# Mutating an antibody Fv against 7,8-dihydroneopterin aldolase

The target was 7,8-dihydroneopterin aldolase, a folate biosynthesis enzyme, from Chloroflexota. Its site combined a hydrophobic patch on strands and loops with a helix rich in positive charge.

Target sequence: MYYNIVKKNKVDTIIIEEIELFCIVGVNQWERETPQRILVDLLLETDLSSSIKTDKIANTVNYRDIVKKVSRLVKNSNYKLIESLAGKLADECLGEPLVTGVTVTLKKPGAVRFSKSVGVKIHREK

Starting Fv: VH: QVQLVQSGAEVKKPGSSVKVSCKVSGGNFKRYASNWVRQAPGQGLEWMGRIVLFDGTTNYAQKFQGRVTITADESTSTAYMELSSLRSEDTAVYYCAREHLLEEDVIWGQGTMVTVSS VL: DIQMTQSPSSLSASVGDRVTITCQASQDNIIFYNWYQHKPGKAPNLLISDLADDITGVPSRFSGSGSGTHFTFTISSLQPEDIATYYCQHVGFSYTFTFGQGTKLEIK

A model of the two together, with the target as the first chain:
Amino acid sequence: MYYNIVKKNKVDTIIIEEIELFCIVGVNQWERETPQRILVDLLLETDLSSSIKTDKIANTVNYRDIVKKVSRLVKNSNYKLIESLAGKLADECLGEPLVTGVTVTLKKPGAVRFSKSVGVKIHREK
Amino acid sequence: QVQLVQSGAEVKKPGSSVKVSCKVSGGNFKRYASNWVRQAPGQGLEWMGRIVLFDGTTNYAQKFQGRVTITADESTSTAYMELSSLRSEDTAVYYCAREHLLEEDVIWGQGTMVTVSS
Amino acid sequence: DIQMTQSPSSLSASVGDRVTITCQASQDNIIFYNWYQHKPGKAPNLLISDLADDITGVPSRFSGSGSGTHFTFTISSLQPEDIATYYCQHVGFSYTFTFGQGTKLEIK
């Protein structure tokens, strides 16, 4: 029987903050008809050791491509629940080969009186 | 069918202000942003700023920050662009352009010639 | 603000030619791009959006590609009605926009 050495490693992340987008989201009739402003944060878990060493784009996550894919997905969406949209964004990020985990934060600024924003934060791993 | 009609040509003196209007007929006012773009004689297109029509949020090009004010009046379906402290370099055709917030759809007004001369 | 530099500034080509115009952004930001056609006496016309597959009513001979700071606009087979000035446009995350200086296309 071999010992498996479990090393608790710090997970490298790529940080993308405050992607401002418009979409149809929410259950109320006015929400089905009027675009709402949302903010999306992405924390992409990946191993950056190879790209740090080689300085090569092929060895890292194409975060520009992820942001474009996320933006297209959001603009074309009409989910009722913001957590449904956030889950779909997480799936999109995890579709990238080098992404091993993602934290999605999705906020509706000013959606509730006396609150700066309301939103969801979800984490998913491969 | 959506149409954008801009106010008429203006001749202005240096140091004054101009306010160009852009009236929208048809369509859902709240699904759009109103953009302002100008073109000086012999020059390229220059974006000045925009307003998101449903919440009044504005964004301005740094070059025009402090001189441009973009507003909208939902009751008349009209957007406005005001440019202050006019100079001869501000002589241009000023366009309003209505950007759909969800679709890649941009509809342009006919343009408004503003001439600044002493 | 980001500057967008187009190349070439002007260009002359024959009907049926493949035409390529490039645009380079001054910063290595996440950038969405558009391409506009502007004919004298008419309003600018959106041809290519980075956030859409195709724009309704735009002929298939027009295409765009690129990422990062380098973007390319192509006319696969130039037609006489394609005489115009073409602009790239940067679309920023704070919804700030910048046009390139333009490329004037003429037909030989």

All structures and outcomes were computed rather than measured, with changes in binding reflecting how a structure prediction model rated each variant's interface. Numbering is sequential along each chain. Binder residues are marked heavy or light, and all others belong to the target.

At the start, the heavy chain covered the patch around Phe22, Ile24 and Pro35. The light chain lay mainly along the helix bearing Arg64, Val67, Lys68 and Arg72. Each candidate was made from the best design so far, the incumbent, and compared with it.

1. The first candidate carried heavy N28Y + heavy L102G. Heavy Asn28 had only grazed Glu33, whereas heavy Leu102, in CDR-H3, had rested against Phe22, Cys23, Ile24 and Pro35. The candidate came out far behind in the prediction, and the model could not place it reliably. Removing the leucine side chain probably uncovered the hydrophobic patch and loosened the loop, although the tyrosine may have contributed.

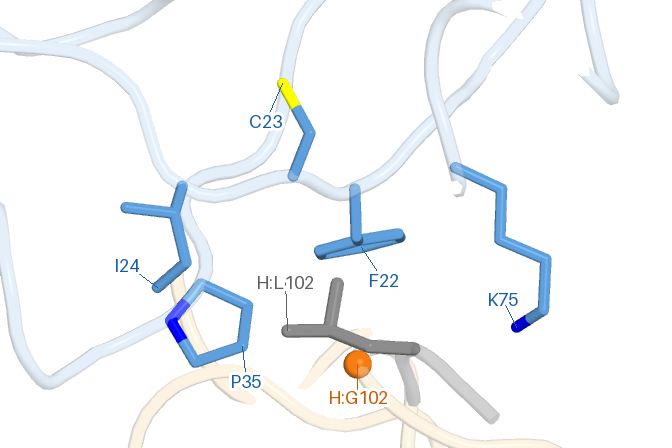
Heavy L102G is shown with the old side chain in gray, the new residue in orange, and target Phe22, Cys23, Ile24 and Pro35 in blue. The close-ups each come from a single predicted structure, whose polar contacts are dashed; some don't hold up in repeat predictions, and the text doesn't count them.

2. Next came heavy T57Q + light Y33Q. Heavy Thr57, in CDR-H2, had lain against Arg37 and hydrogen-bonded to it, while light Tyr33 had no stable contact. By the model, binding was about as likely as before. Heavy Gln57 kept the packing without the hydrogen bond, suggesting that the bond was dispensable. Elsewhere, light Leu51 reached Lys75 and light Ile30 left Arg64.

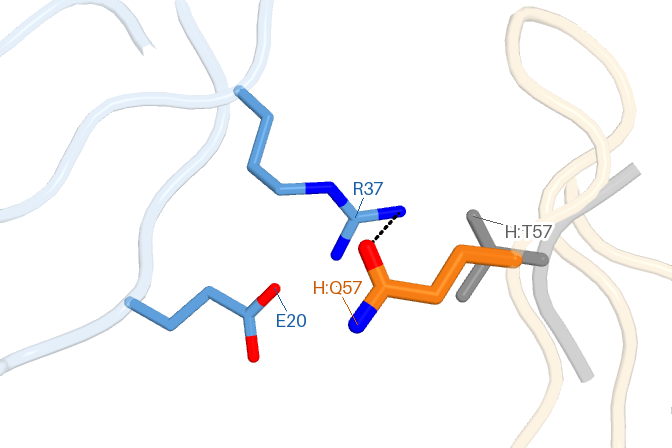
Heavy T57Q is shown beside target Glu20 and Arg37.

3. Heavy R31S + light N29S altered the first CDR of each chain. Heavy Arg31 had hydrogen-bonded to the Glu33 backbone and touched Pro35; light Asn29 had no regular partner. The prediction put this candidate level with the incumbent. Heavy Ser31 retained the Pro35 contact, light Ser29 made a backbone hydrogen bond with Arg64, and heavy Phe54 met Trp30. These gains may have offset the lost bond.

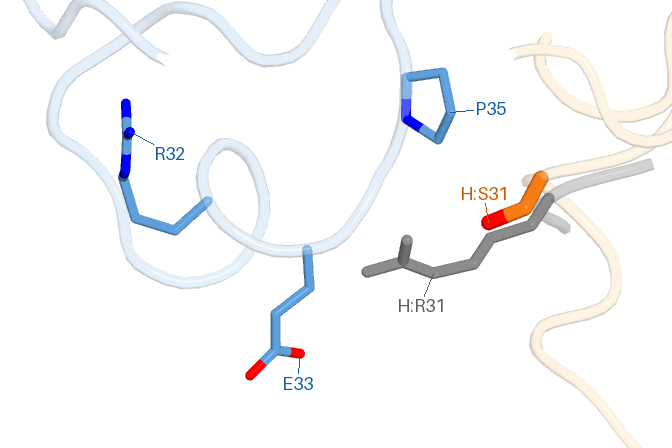
Heavy R31S appears with target Arg32, Glu33 and Pro35.

4. Heavy L102A + light F32D replaced the leucine on the Phe22 patch and a CDR-L1 phenylalanine lying against Val67 and Lys68. The model judged the candidate far less likely to bind and found no dependable pose. Alanine was probably too short to cover the patch, and aspartate would be costly to bury against Val67. Either could have caused the drop.

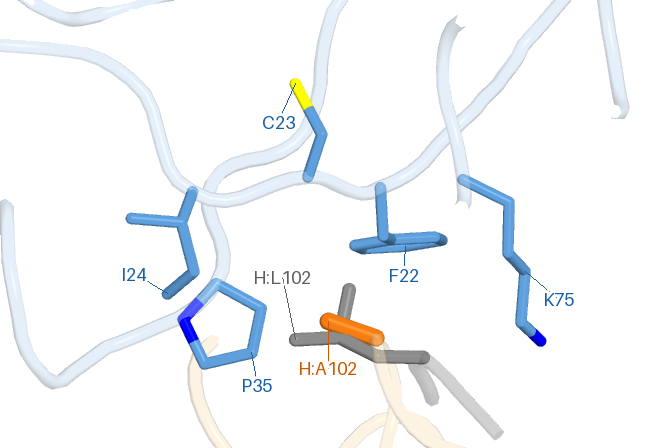
Heavy L102A is drawn among target Phe22, Cys23, Ile24 and Pro35.

5. Heavy N28V + heavy R31E changed two CDR-H1 residues, the asparagine that brushed Glu33 and the arginine that bonded to its backbone. This pair fell behind in the prediction. Heavy Val28 made no lasting contact, and heavy Glu31 kept only Pro35. Serine had lost the same hydrogen bond without a net penalty, so repulsion between the new glutamate and Glu33 was a plausible cause, though not an isolated one.

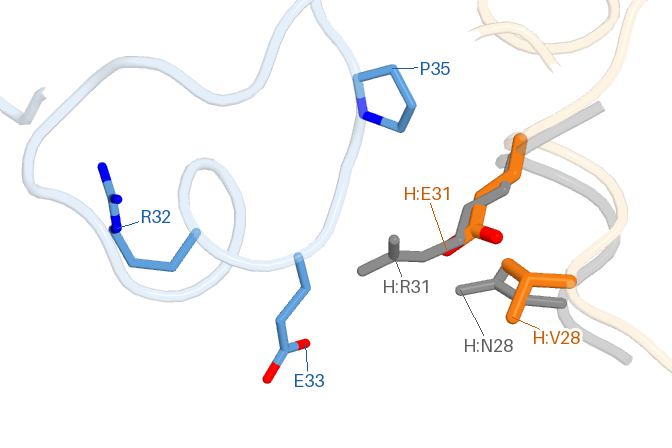
Heavy N28V + heavy R31E are shown near target Arg32, Glu33 and Pro35.

6. Heavy L102G + light N29H paired the loss of the leucine on the Phe22 patch with a change to an asparagine lacking stable contacts. Predicted binding trailed far behind the incumbent's, with no trustworthy pose. The same glycine had now fared badly with different partners, which pointed to the missing leucine as the common cause.

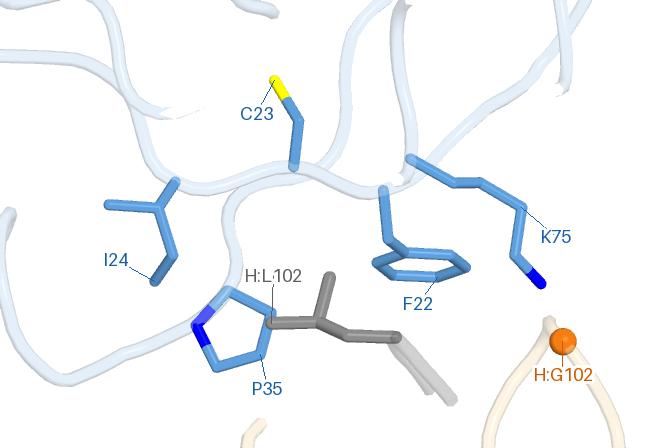
Heavy L102G is overlaid on the earlier design's pose, with target Phe22, Cys23, Ile24 and Pro35.

7. In light N29I + light S94G, the original asparagine had no settled contact, and the CDR-L3 serine only skimmed Glu20. The prediction was essentially unchanged. Neither new residue engaged the target, although heavy Lys30 picked up Thr34. Both original side chains apparently contributed little.

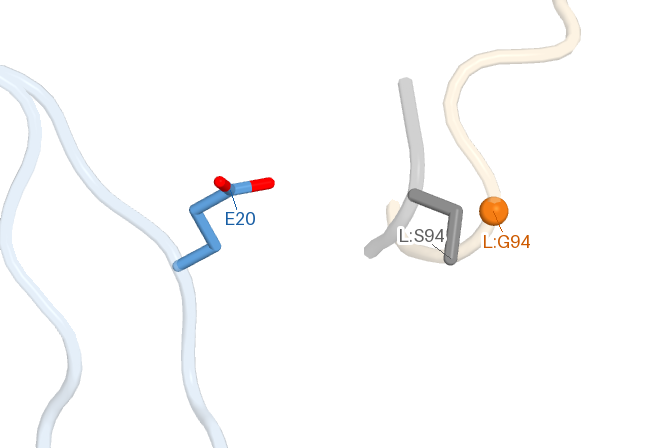
Light S94G is shown next to target Glu20.

8. This candidate combined heavy N28R + heavy L101R + light D50I + light S94T. Heavy Leu101 had covered Phe22 and Pro35, and light Asp50, in CDR-L2, had formed a salt bridge with Lys68 and a backbone hydrogen bond with Arg72. The other two had only glancing contacts. The candidate was much less likely to bind, by the model, and its placement was uncertain. Putting charge on the hydrophobic patch while removing an acid from beside the basic helix probably mismatched both surfaces.

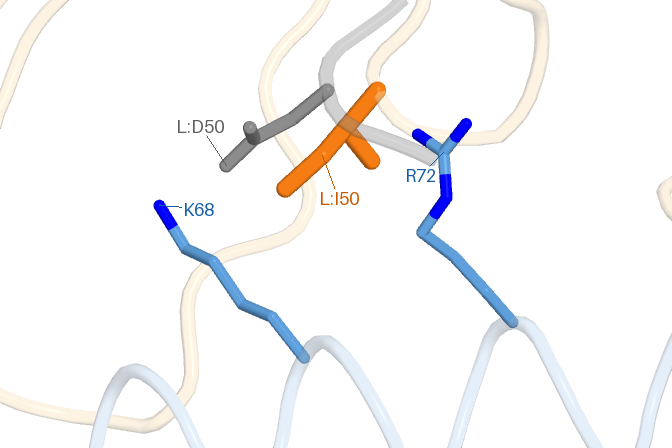
Light D50I is overlaid on the earlier design's pose, beside target Lys68 and Arg72.

9. The mutations here were heavy L101V + light I30Y + light I31Q + light Y95N. Heavy Leu101 had touched Phe22 and Pro35, and light Ile30 had touched Tyr63, Arg64 and Val67, while light Ile31 had no firm partner. Light Tyr95 had lain across Glu20 and Phe22, bonding to the Glu20 backbone. The candidate came out behind in the prediction. Heavy Val101 preserved its contacts, light Gln31 stayed free, and heavy Phe54 gained Pro35 and Gln36. However, light Tyr30 kept only Tyr63, and light Asn95 offered just a hydrogen bond to Glu20. Reduced light-chain packing was the likeliest explanation.

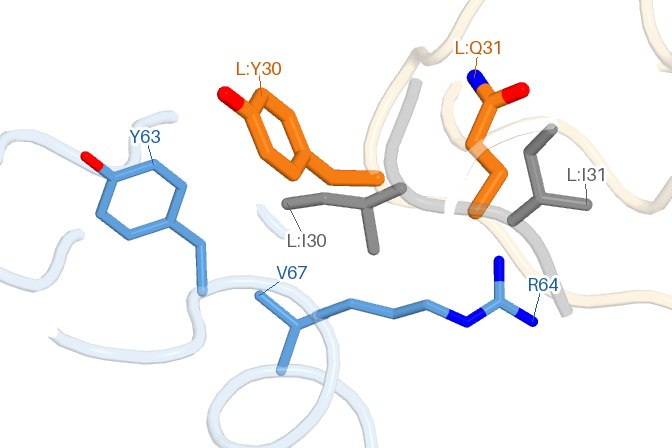
Light I30Y + light I31Q appear with target Tyr63, Arg64 and Val67.

10. Heavy T57V alone replaced the threonine that touched and hydrogen-bonded to Arg37. It came out ahead in the prediction and became the incumbent. Valine, with a methyl in place of threonine's hydroxyl, kept the packing without the bond. Heavy Phe54 gained Trp30, and light Ile30 lost Arg64. A compact nonpolar group may have suited the hydrocarbon stem of Arg37 better than polar threonine or glutamine did.

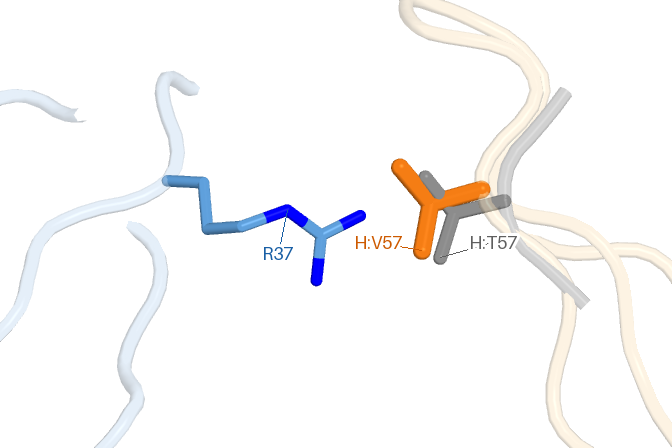
Heavy T57V is shown against target Arg37.

11. Heavy L101I + heavy L102T + light S94Y + light Y95T changed both leucines on the Phe22 patch, the serine near Glu20, and the tyrosine spanning Glu20 and Phe22. The model placed this candidate far behind. Heavy Ile101 held its contacts, but heavy Thr102 lacked those with Cys23 and Ile24. Light Thr95 scarcely reached Glu20, and light Tyr94 found no partner. Along the helix, Arg64 traded a salt bridge with light Asp28 for one with light Asp50, and new backbone hydrogen bonds formed. These apparently could not offset the thinner packing around Phe22.

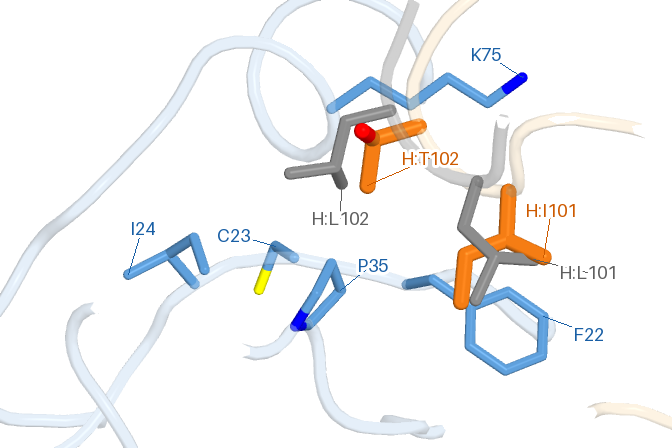
Heavy L101I + heavy L102T are drawn with target Phe22, Cys23, Ile24 and Pro35.

12. Light S94R + light T96I altered CDR-L3, where the serine grazed Glu20 and the threonine had no consistent contact. By the model, this candidate was more likely to bind, and both mutations were carried forward. Light Arg94 formed a salt bridge with Glu18, while light Ile96 stayed off the target. Arginine's reach and charge, a combination absent from the earlier substitutions there, probably helped, although the isoleucine could have influenced the loop.

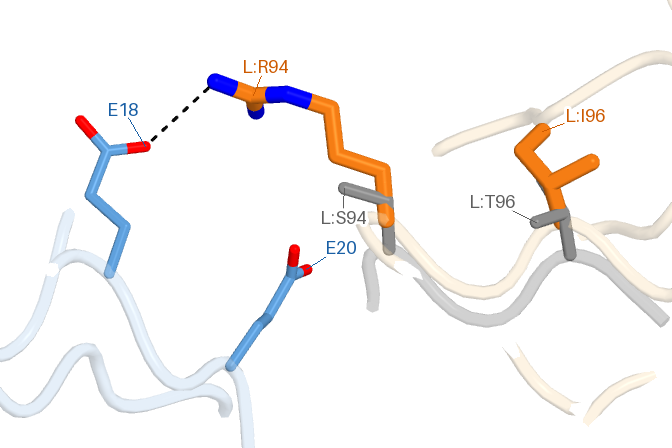
Light S94R + light T96I are shown with target Glu18 and Glu20.

13. Heavy V57T + light F32Y + light L51G + light A52P followed. Heavy Val57 had rested on Arg37, light Phe32 on Val67, Lys68 and Ser71, and light Leu51 on Lys75; light Ala52 had brushed Arg72. The result was far behind in the prediction. Heavy Thr57 regained its hydrogen bond and light Pro52 settled against Ser71, Arg72 and Lys75, but light Tyr32 disengaged and light Gly51 hardly reached Lys68. Heavy Leu101 also lost Pro35 and Lys75. The Fv may have shifted to a poorer fit, with no single mutation clearly responsible.

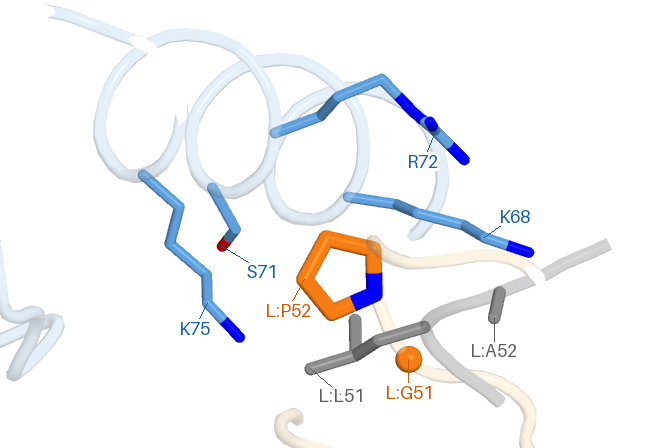
Light L51G + light A52P appear beside target Lys68, Ser71, Arg72 and Lys75, with the old binder overlaid on the new pose.

14. Another candidate carried heavy R31Y + heavy S34A + light D53G + light F93Y. Heavy Arg31 had contacted Glu33 and Pro35, and heavy Ser34 had no stable partner. Light Asp53 had formed a salt bridge with Arg72, while light Phe93 only grazed Glu18. The candidate moved ahead in the prediction and became the incumbent. Heavy Tyr31 lay against Ile24, Glu33 and Pro35, and light Tyr93 hydrogen-bonded to Glu18. Heavy Ala34 remained free, and heavy Phe54 moved from Trp30 to Phe22, Pro35 and Gln36. Together, the aromatic packing and new bond may have outweighed the lost salt bridge and some lost CDR-H3 contacts.

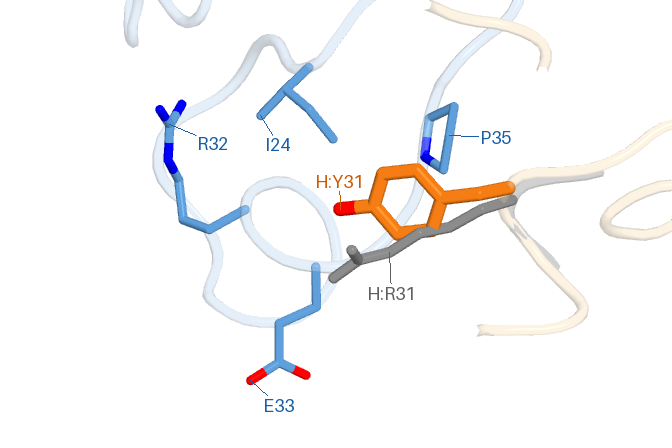
Heavy R31Y is shown with target Ile24, Arg32, Glu33 and Pro35.

Candidate 14 was the best overall, carrying heavy R31Y + S34A + T57V and light D53G + F93Y + S94R + T96I. It finished far ahead of the start in the prediction, with a confidently modelled interface.

Final Fv: VH: QVQLVQSGAEVKKPGSSVKVSCKVSGGNFKYYAANWVRQAPGQGLEWMGRIVLFDGVTNYAQKFQGRVTITADESTSTAYMELSSLRSEDTAVYYCAREHLLEEDVIWGQGTMVTVSS VL: DIQMTQSPSSLSASVGDRVTITCQASQDNIIFYNWYQHKPGKAPNLLISDLAGDITGVPSRFSGSGSGTHFTFTISSLQPEDIATYYCQHVGYRYIFTFGQGTKLEIK

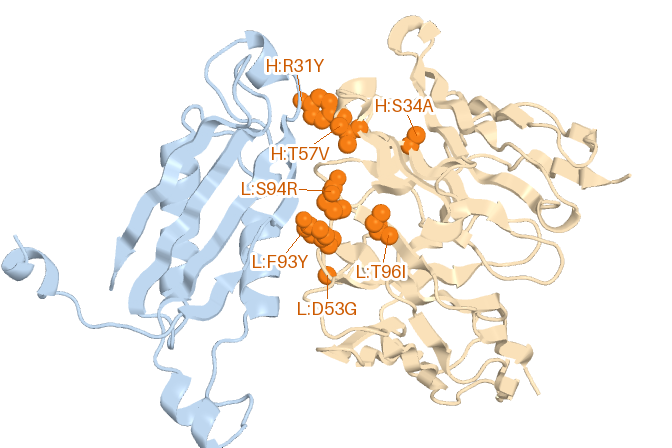
The whole final complex shows the target in pale blue, the binder in pale orange, and side chains that differ from the start as orange spheres.

The predictions favored hydrophobic cover around Phe22 and Pro35: leucines at heavy 101 and 102, and aromatic rings at heavy 31, heavy 54 and light 95. Beside Arg37, they preferred a compact nonpolar residue at heavy 57, with heavy Asp55 supplying the opposite charge. Near Glu18, they favored designs with a long positive side chain at light 94 and a hydrogen-bond donor at light 93. Along the helix, the best design used light Ile30, Phe32 and Leu51 for packing, and light Asp50 and heavy Glu104 for salt bridges.

The change most consistently disfavored by the model was a small or polar residue at heavy 102. Candidates also fell behind when they put an acid at heavy 31 or arginine at heavy 101, or replaced light Phe32, Asp50 or Tyr95. All of these came with other mutations, so their individual costs remained inferences.